# A nanobody against a STAS domain-containing protein

The target was a STAS domain-containing protein from Sphingomonadales.

Target sequence: MVVVFGESANIRAIEGIRTTLLEAFQLHDDLELDVSQVAEADLSFLQLIEAARKFAATEGKRIRLTAPATASLAALLDRAGILAGDPAGIDDFWLKGDVQ

Starting nanobody, numbered sequentially along its chain: QVQLQESGGGLVQPGGSLRLSCAASGSIGRISSAGWYRQTPGNQRELVATIKTEYILVYADSLKGRFTISRENAENTVYLQMNSLKPEDTAIYYCKYSVRSRSGREYDYWGQGTQVTVSS

All structures and binding outcomes here were computed predictions, and none was measured.

## CDR2 against the target's helix and first strand

The first step, I to Y at position 56 in the binder's CDR2, ranked lower than the starting design. I56 had rested against G16, I17 and T20 of a target helix, whereas the tyrosine variant could not be placed reliably. Perhaps the ring was too large. The starting design remained the parent, the best design so far, on which the next replacement was made.

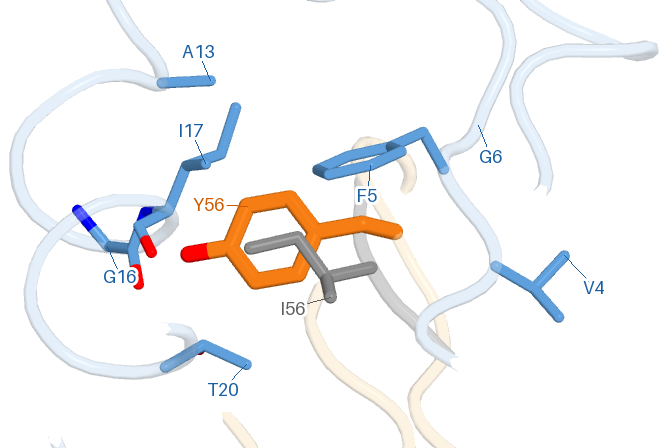
I to Y at position 56 near target G16, I17 and T20, with the old side chain gray, the new one orange and target residues blue. Dashes in these pictures mark polar contacts in a single prediction; the text follows the consensus of the predictions, so the two can differ.

Pairing V to W at position 58 with Y to V at position 59 was predicted to be damaging. V58 had touched target M1 and V3, while Y59 lay against target V4 and shared a backbone hydrogen bond with V2. No dependable complex emerged, and neither replacement could be blamed individually.

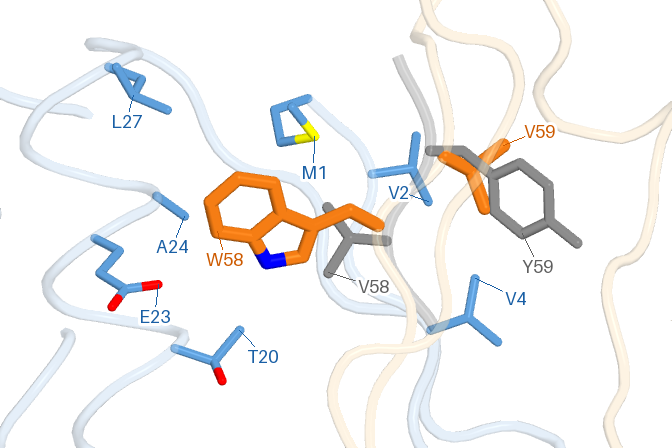
V to W at position 58 and Y to V at position 59, near target M1, V2 and V4.

With K to Y at position 52, the design ranked lower. The lysine had formed a salt bridge with target E23. Neutral tyrosine could not supply that charge pairing, which may explain why the binder's placement became uncertain.

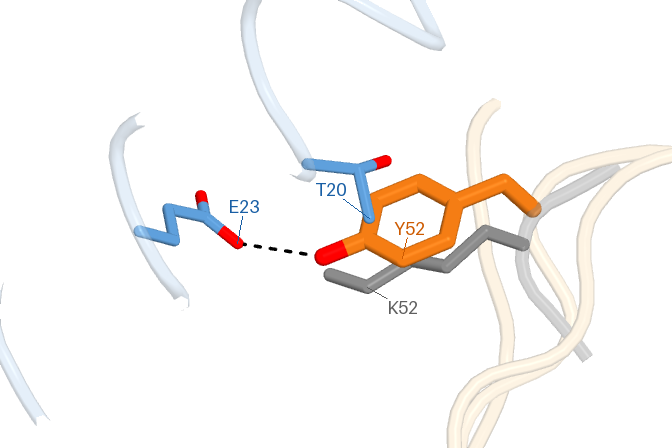
K to Y at position 52, beside target T20 and E23.

V to S at position 58 was predicted to be damaging and gave no convincing arrangement. Small, polar serine was probably a poor substitute for valine against the hydrophobic target residues M1 and V3.

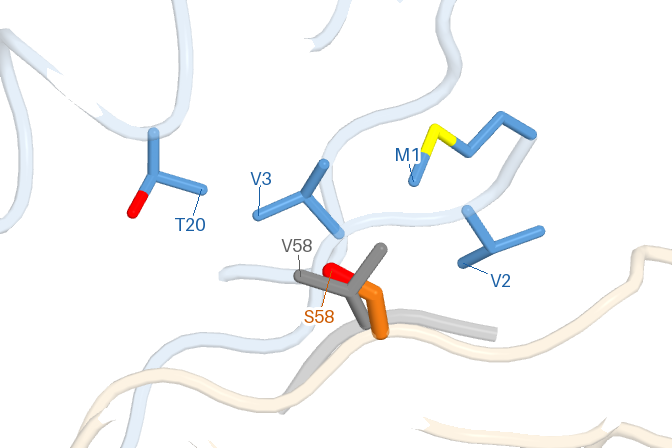
V to S at position 58, near target M1 and V3.

Next, Y to M at position 59 ranked below the parent, with no trustworthy model of the complex. Methionine could in principle have kept the backbone bond to target V2, so the likelier loss was the flat ring against V4.

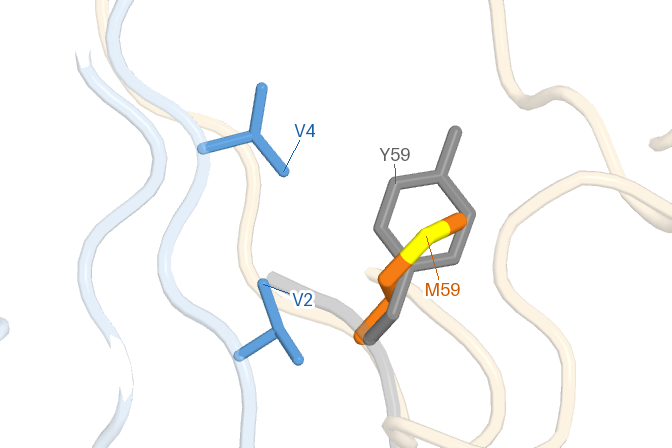
Y to M at position 59, with target V2 and V4.

Y to W at position 55 was predicted to be tolerated, ranking about level, and was not carried forward. The backbone hydrogen bond to target G6 survived, while packing shifted from target S8 and A13 to G6 and S8. The larger ring apparently just traded one contact for another.

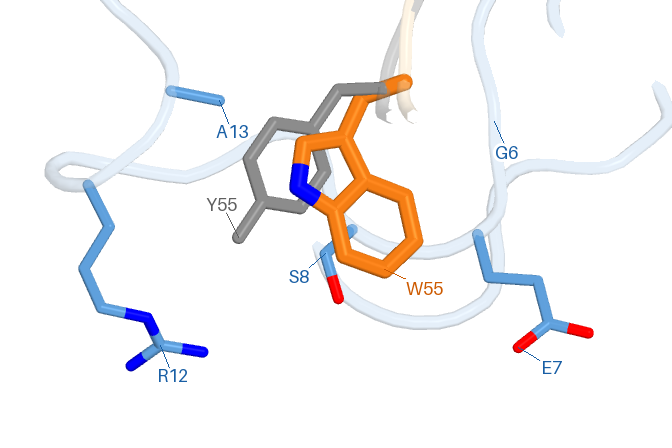
Y to W at position 55, near target G6, S8 and A13.

The replacement of V to F at position 58 ranked lower. Valine's fit against target M1 and V3 gave way to an unresolved complex. Hydrophobicity alone seemed insufficient here, and a rigid ring may have been too bulky.

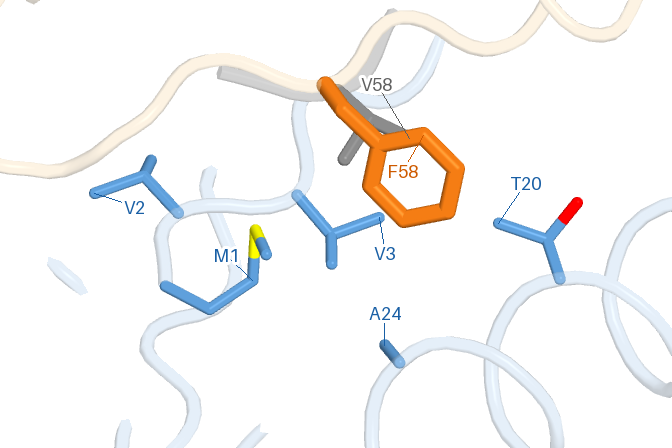
V to F at position 58, near target M1, V3 and A24.

I to W at position 56 was predicted to be damaging. As with tyrosine, no reliable pose replaced the packing on target G16, I17 and T20, suggesting limited room against the helix.

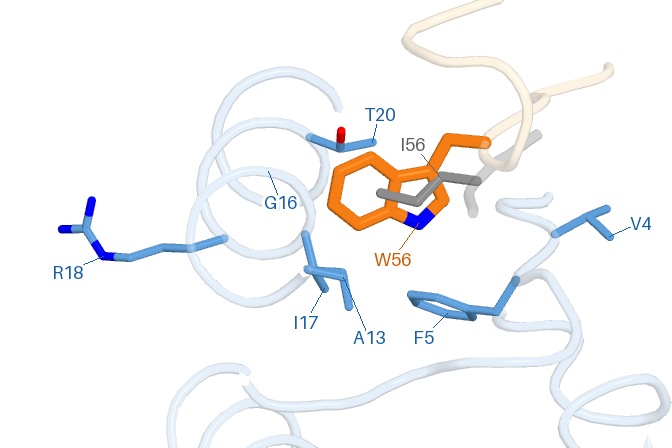
I to W at position 56, among target F5, G16, I17 and T20.

I to F at position 56 also ranked lower and left the binder without a clear placement. Since phenylalanine lacks the polar groups of tyrosine and tryptophan, size or shape looked like the shared problem.

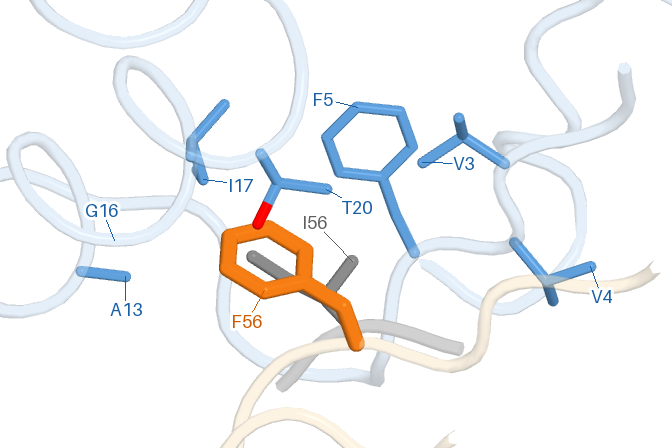
I to F at position 56, facing target G16, I17 and T20.

Y to F at position 59 was predicted to be tolerated, and the parent stayed unchanged. F59 kept the backbone bond to target V2 and the contact with V4, so the hydroxyl appeared dispensable. Elsewhere, binder I56 lost its packing against target G16, as did framework K64 against target D34, at no evident cost.

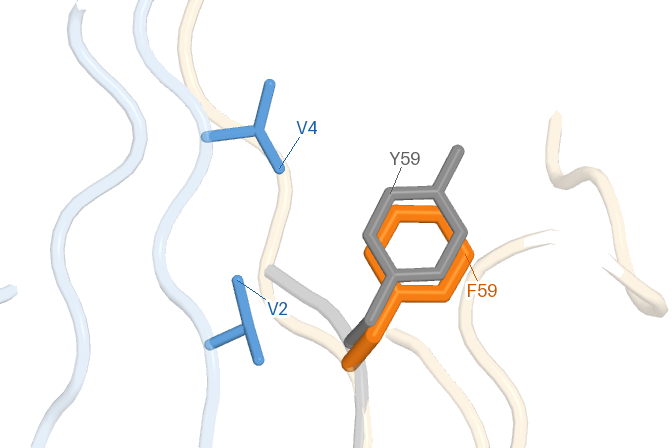
Y to F at position 59, beside target V2 and V4.

The design with I to L at position 56 ranked lower, and its contacts with the helix could not be modelled confidently. Leucine matches isoleucine in size but branches farther from the backbone. This suggested that the site preferred branching at the beta carbon, which also suits an extended strand.

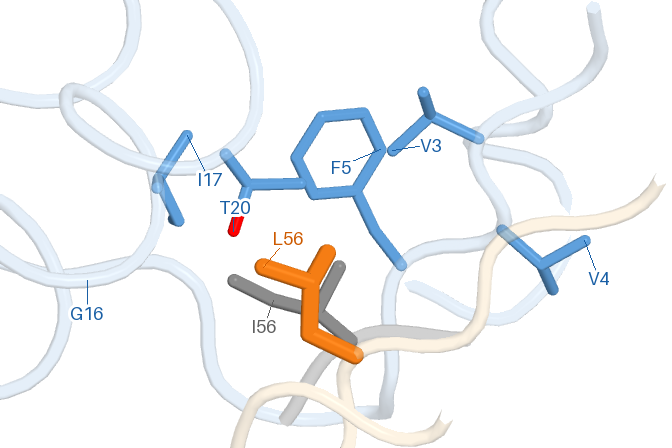
I to L at position 56, near target F5, I17 and T20.

## The backbone pairing at target V4 and G6

L to M at position 57 was predicted to be advantageous, and this design became the parent. Leucine had offered only a backbone hydrogen bond to target V4. Methionine kept that bond and also packed against V4, while binder K64 lost its own V4 contact. The flexible, unbranched chain may have lain more easily across the strand.

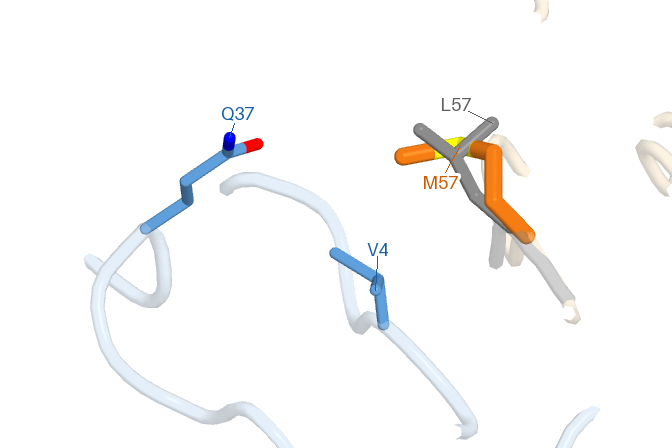
L to M at position 57, with target V4 and Q37.

On that parent, Y to N at position 55 ranked higher and was carried forward. By then Y55 made only its backbone bond to target G6, which asparagine retained. Binder K64 lost its packing and salt bridge with target D34, so the contacts did not explain the gain. Asparagine's ease in adopting turn conformations was one possible reason.

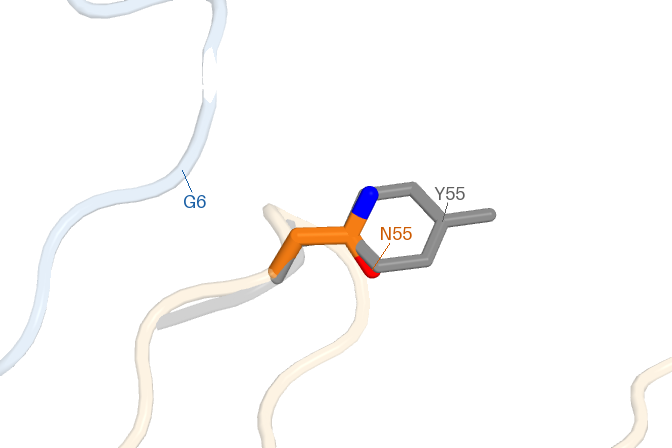
Y to N at position 55, beside target G6.

## The helix face and the neighboring hydrophobic patch

K to D at position 52 was predicted to be damaging. Lysine had leaned on target T20 and paired with E23, whereas aspartate only grazed G16 and T20. Binder E54 also lost contact with target G16, although K64 regained its salt bridge to target D34. Together with the tyrosine result, this pointed to a need for a long, positive side chain.

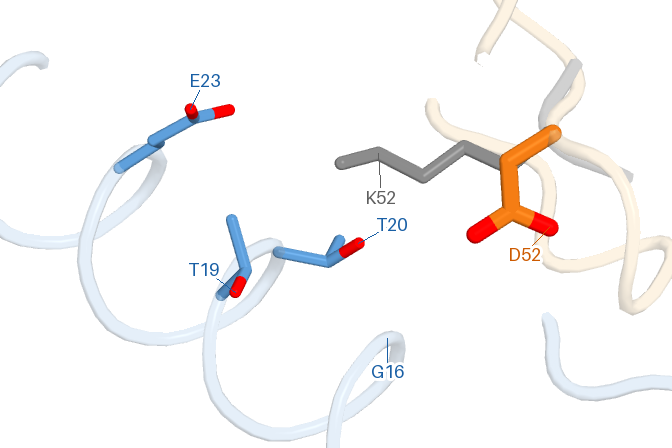
K to D at position 52, near target G16, T20 and E23.

Combining V to L at position 58 with S to R at position 98 left the ranking about the same, and neither was kept. In this parent V58 touched only target M1, while leucine also reached V3 and T20. Position 98, in CDR3, had no consistent target contact before or after. The added contacts brought the pair no clear predicted benefit.

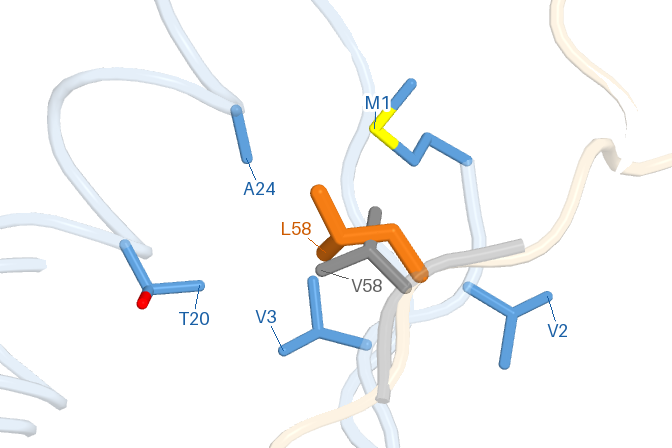
V to L at position 58, near target M1, V3 and T20.

E to T at position 54 ranked lower. Glutamate had lain against target A13 and G16, but threonine made no lasting contact, probably because it was too short. The salt bridge from binder K64 to target D34 returned, again without making up for the loss.

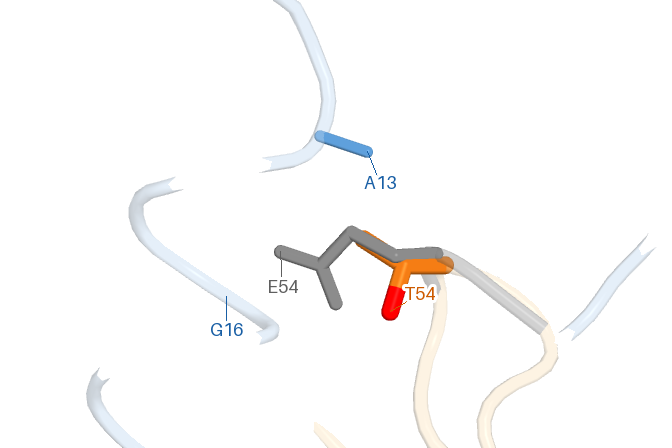
E to T at position 54, with target A13 and G16.

Together, N to T at position 55 and Y to F at position 59 were predicted to be severely damaging. The parent's residues had made backbone bonds to target G6 and V2, but the variant had no credible docking arrangement. F59 had been tolerated earlier, which cast suspicion on beta-branched threonine in a possible turn. That test used a different parent, however, and T55 was never tried alone.

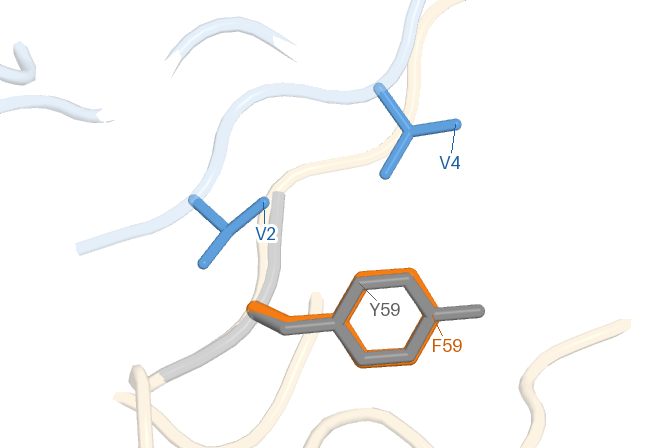
Y to F at position 59, shown with target V2 and V4.

I to V at position 56 together with V to L at position 58 ranked higher and became the parent. V56 kept isoleucine's contacts with target F5, I17 and T20 and added G16. L58 kept target M1 and added A24. Framework D61 also no longer sat close to the like-charged target E32. A smaller beta-branched residue may have complemented a longer neighbor, but neither replacement was tested alone.

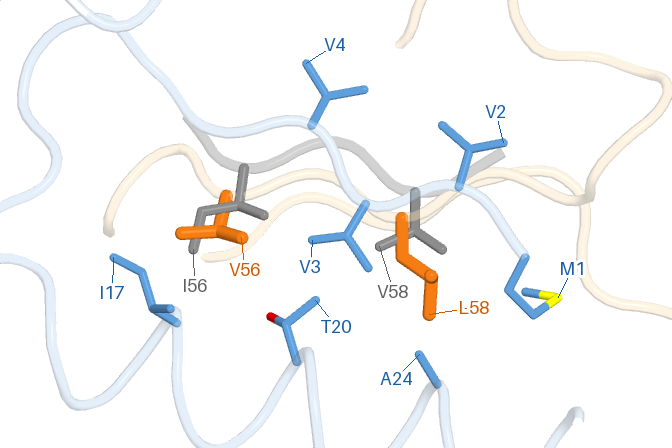
I to V at position 56 and V to L at position 58, near target M1, I17, T20 and A24.

## The interface as a whole

The best design carried N55, V56, M57 and L58, and ranked far higher than the start, with a confidently predicted interface.

Final sequence: QVQLQESGGGLVQPGGSLRLSCAASGSIGRISSAGWYRQTPGNQRELVATIKTENVMLYADSLKGRFTISRENAENTVYLQMNSLKPEDTAIYYCKYSVRSRSGREYDYWGQGTQVTVSS

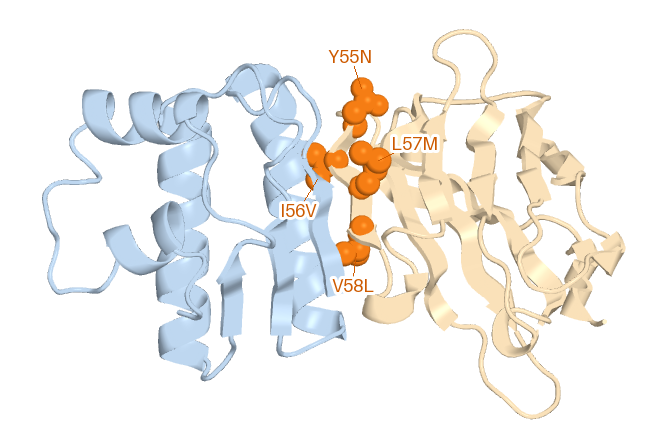
The final complex, with the target pale blue, the binder pale orange and side chains that differ from the start as orange spheres.

The predictions favored a CDR2 that paired with the target's first strand, through backbone bonds from binder positions 57 and 59 to target V4 and V2. Methionine at 57 and an aromatic ring at 59 both covered target V4. In the framework, D61 met target M1, while K64 touched target V2 and paired with D34, although that salt bridge did not track the ranking.

Against the helix, the models preferred a compact, beta-branched hydrophobic residue at binder position 56 and a moderate aliphatic one at 58, with valine and leucine the best pair tried. They also favored lysine at 52 for target E23, and glutamate's reach at 54 for target A13 and G16. Asparagine did best at 55, despite having no steady contact in the final model.

The choices to avoid, by these predictions, were aromatic rings or leucine at 56, rings or serine at 58, loss of the ring at 59, loss of the positive charge at 52, and threonine at 54 or, less certainly, at 55.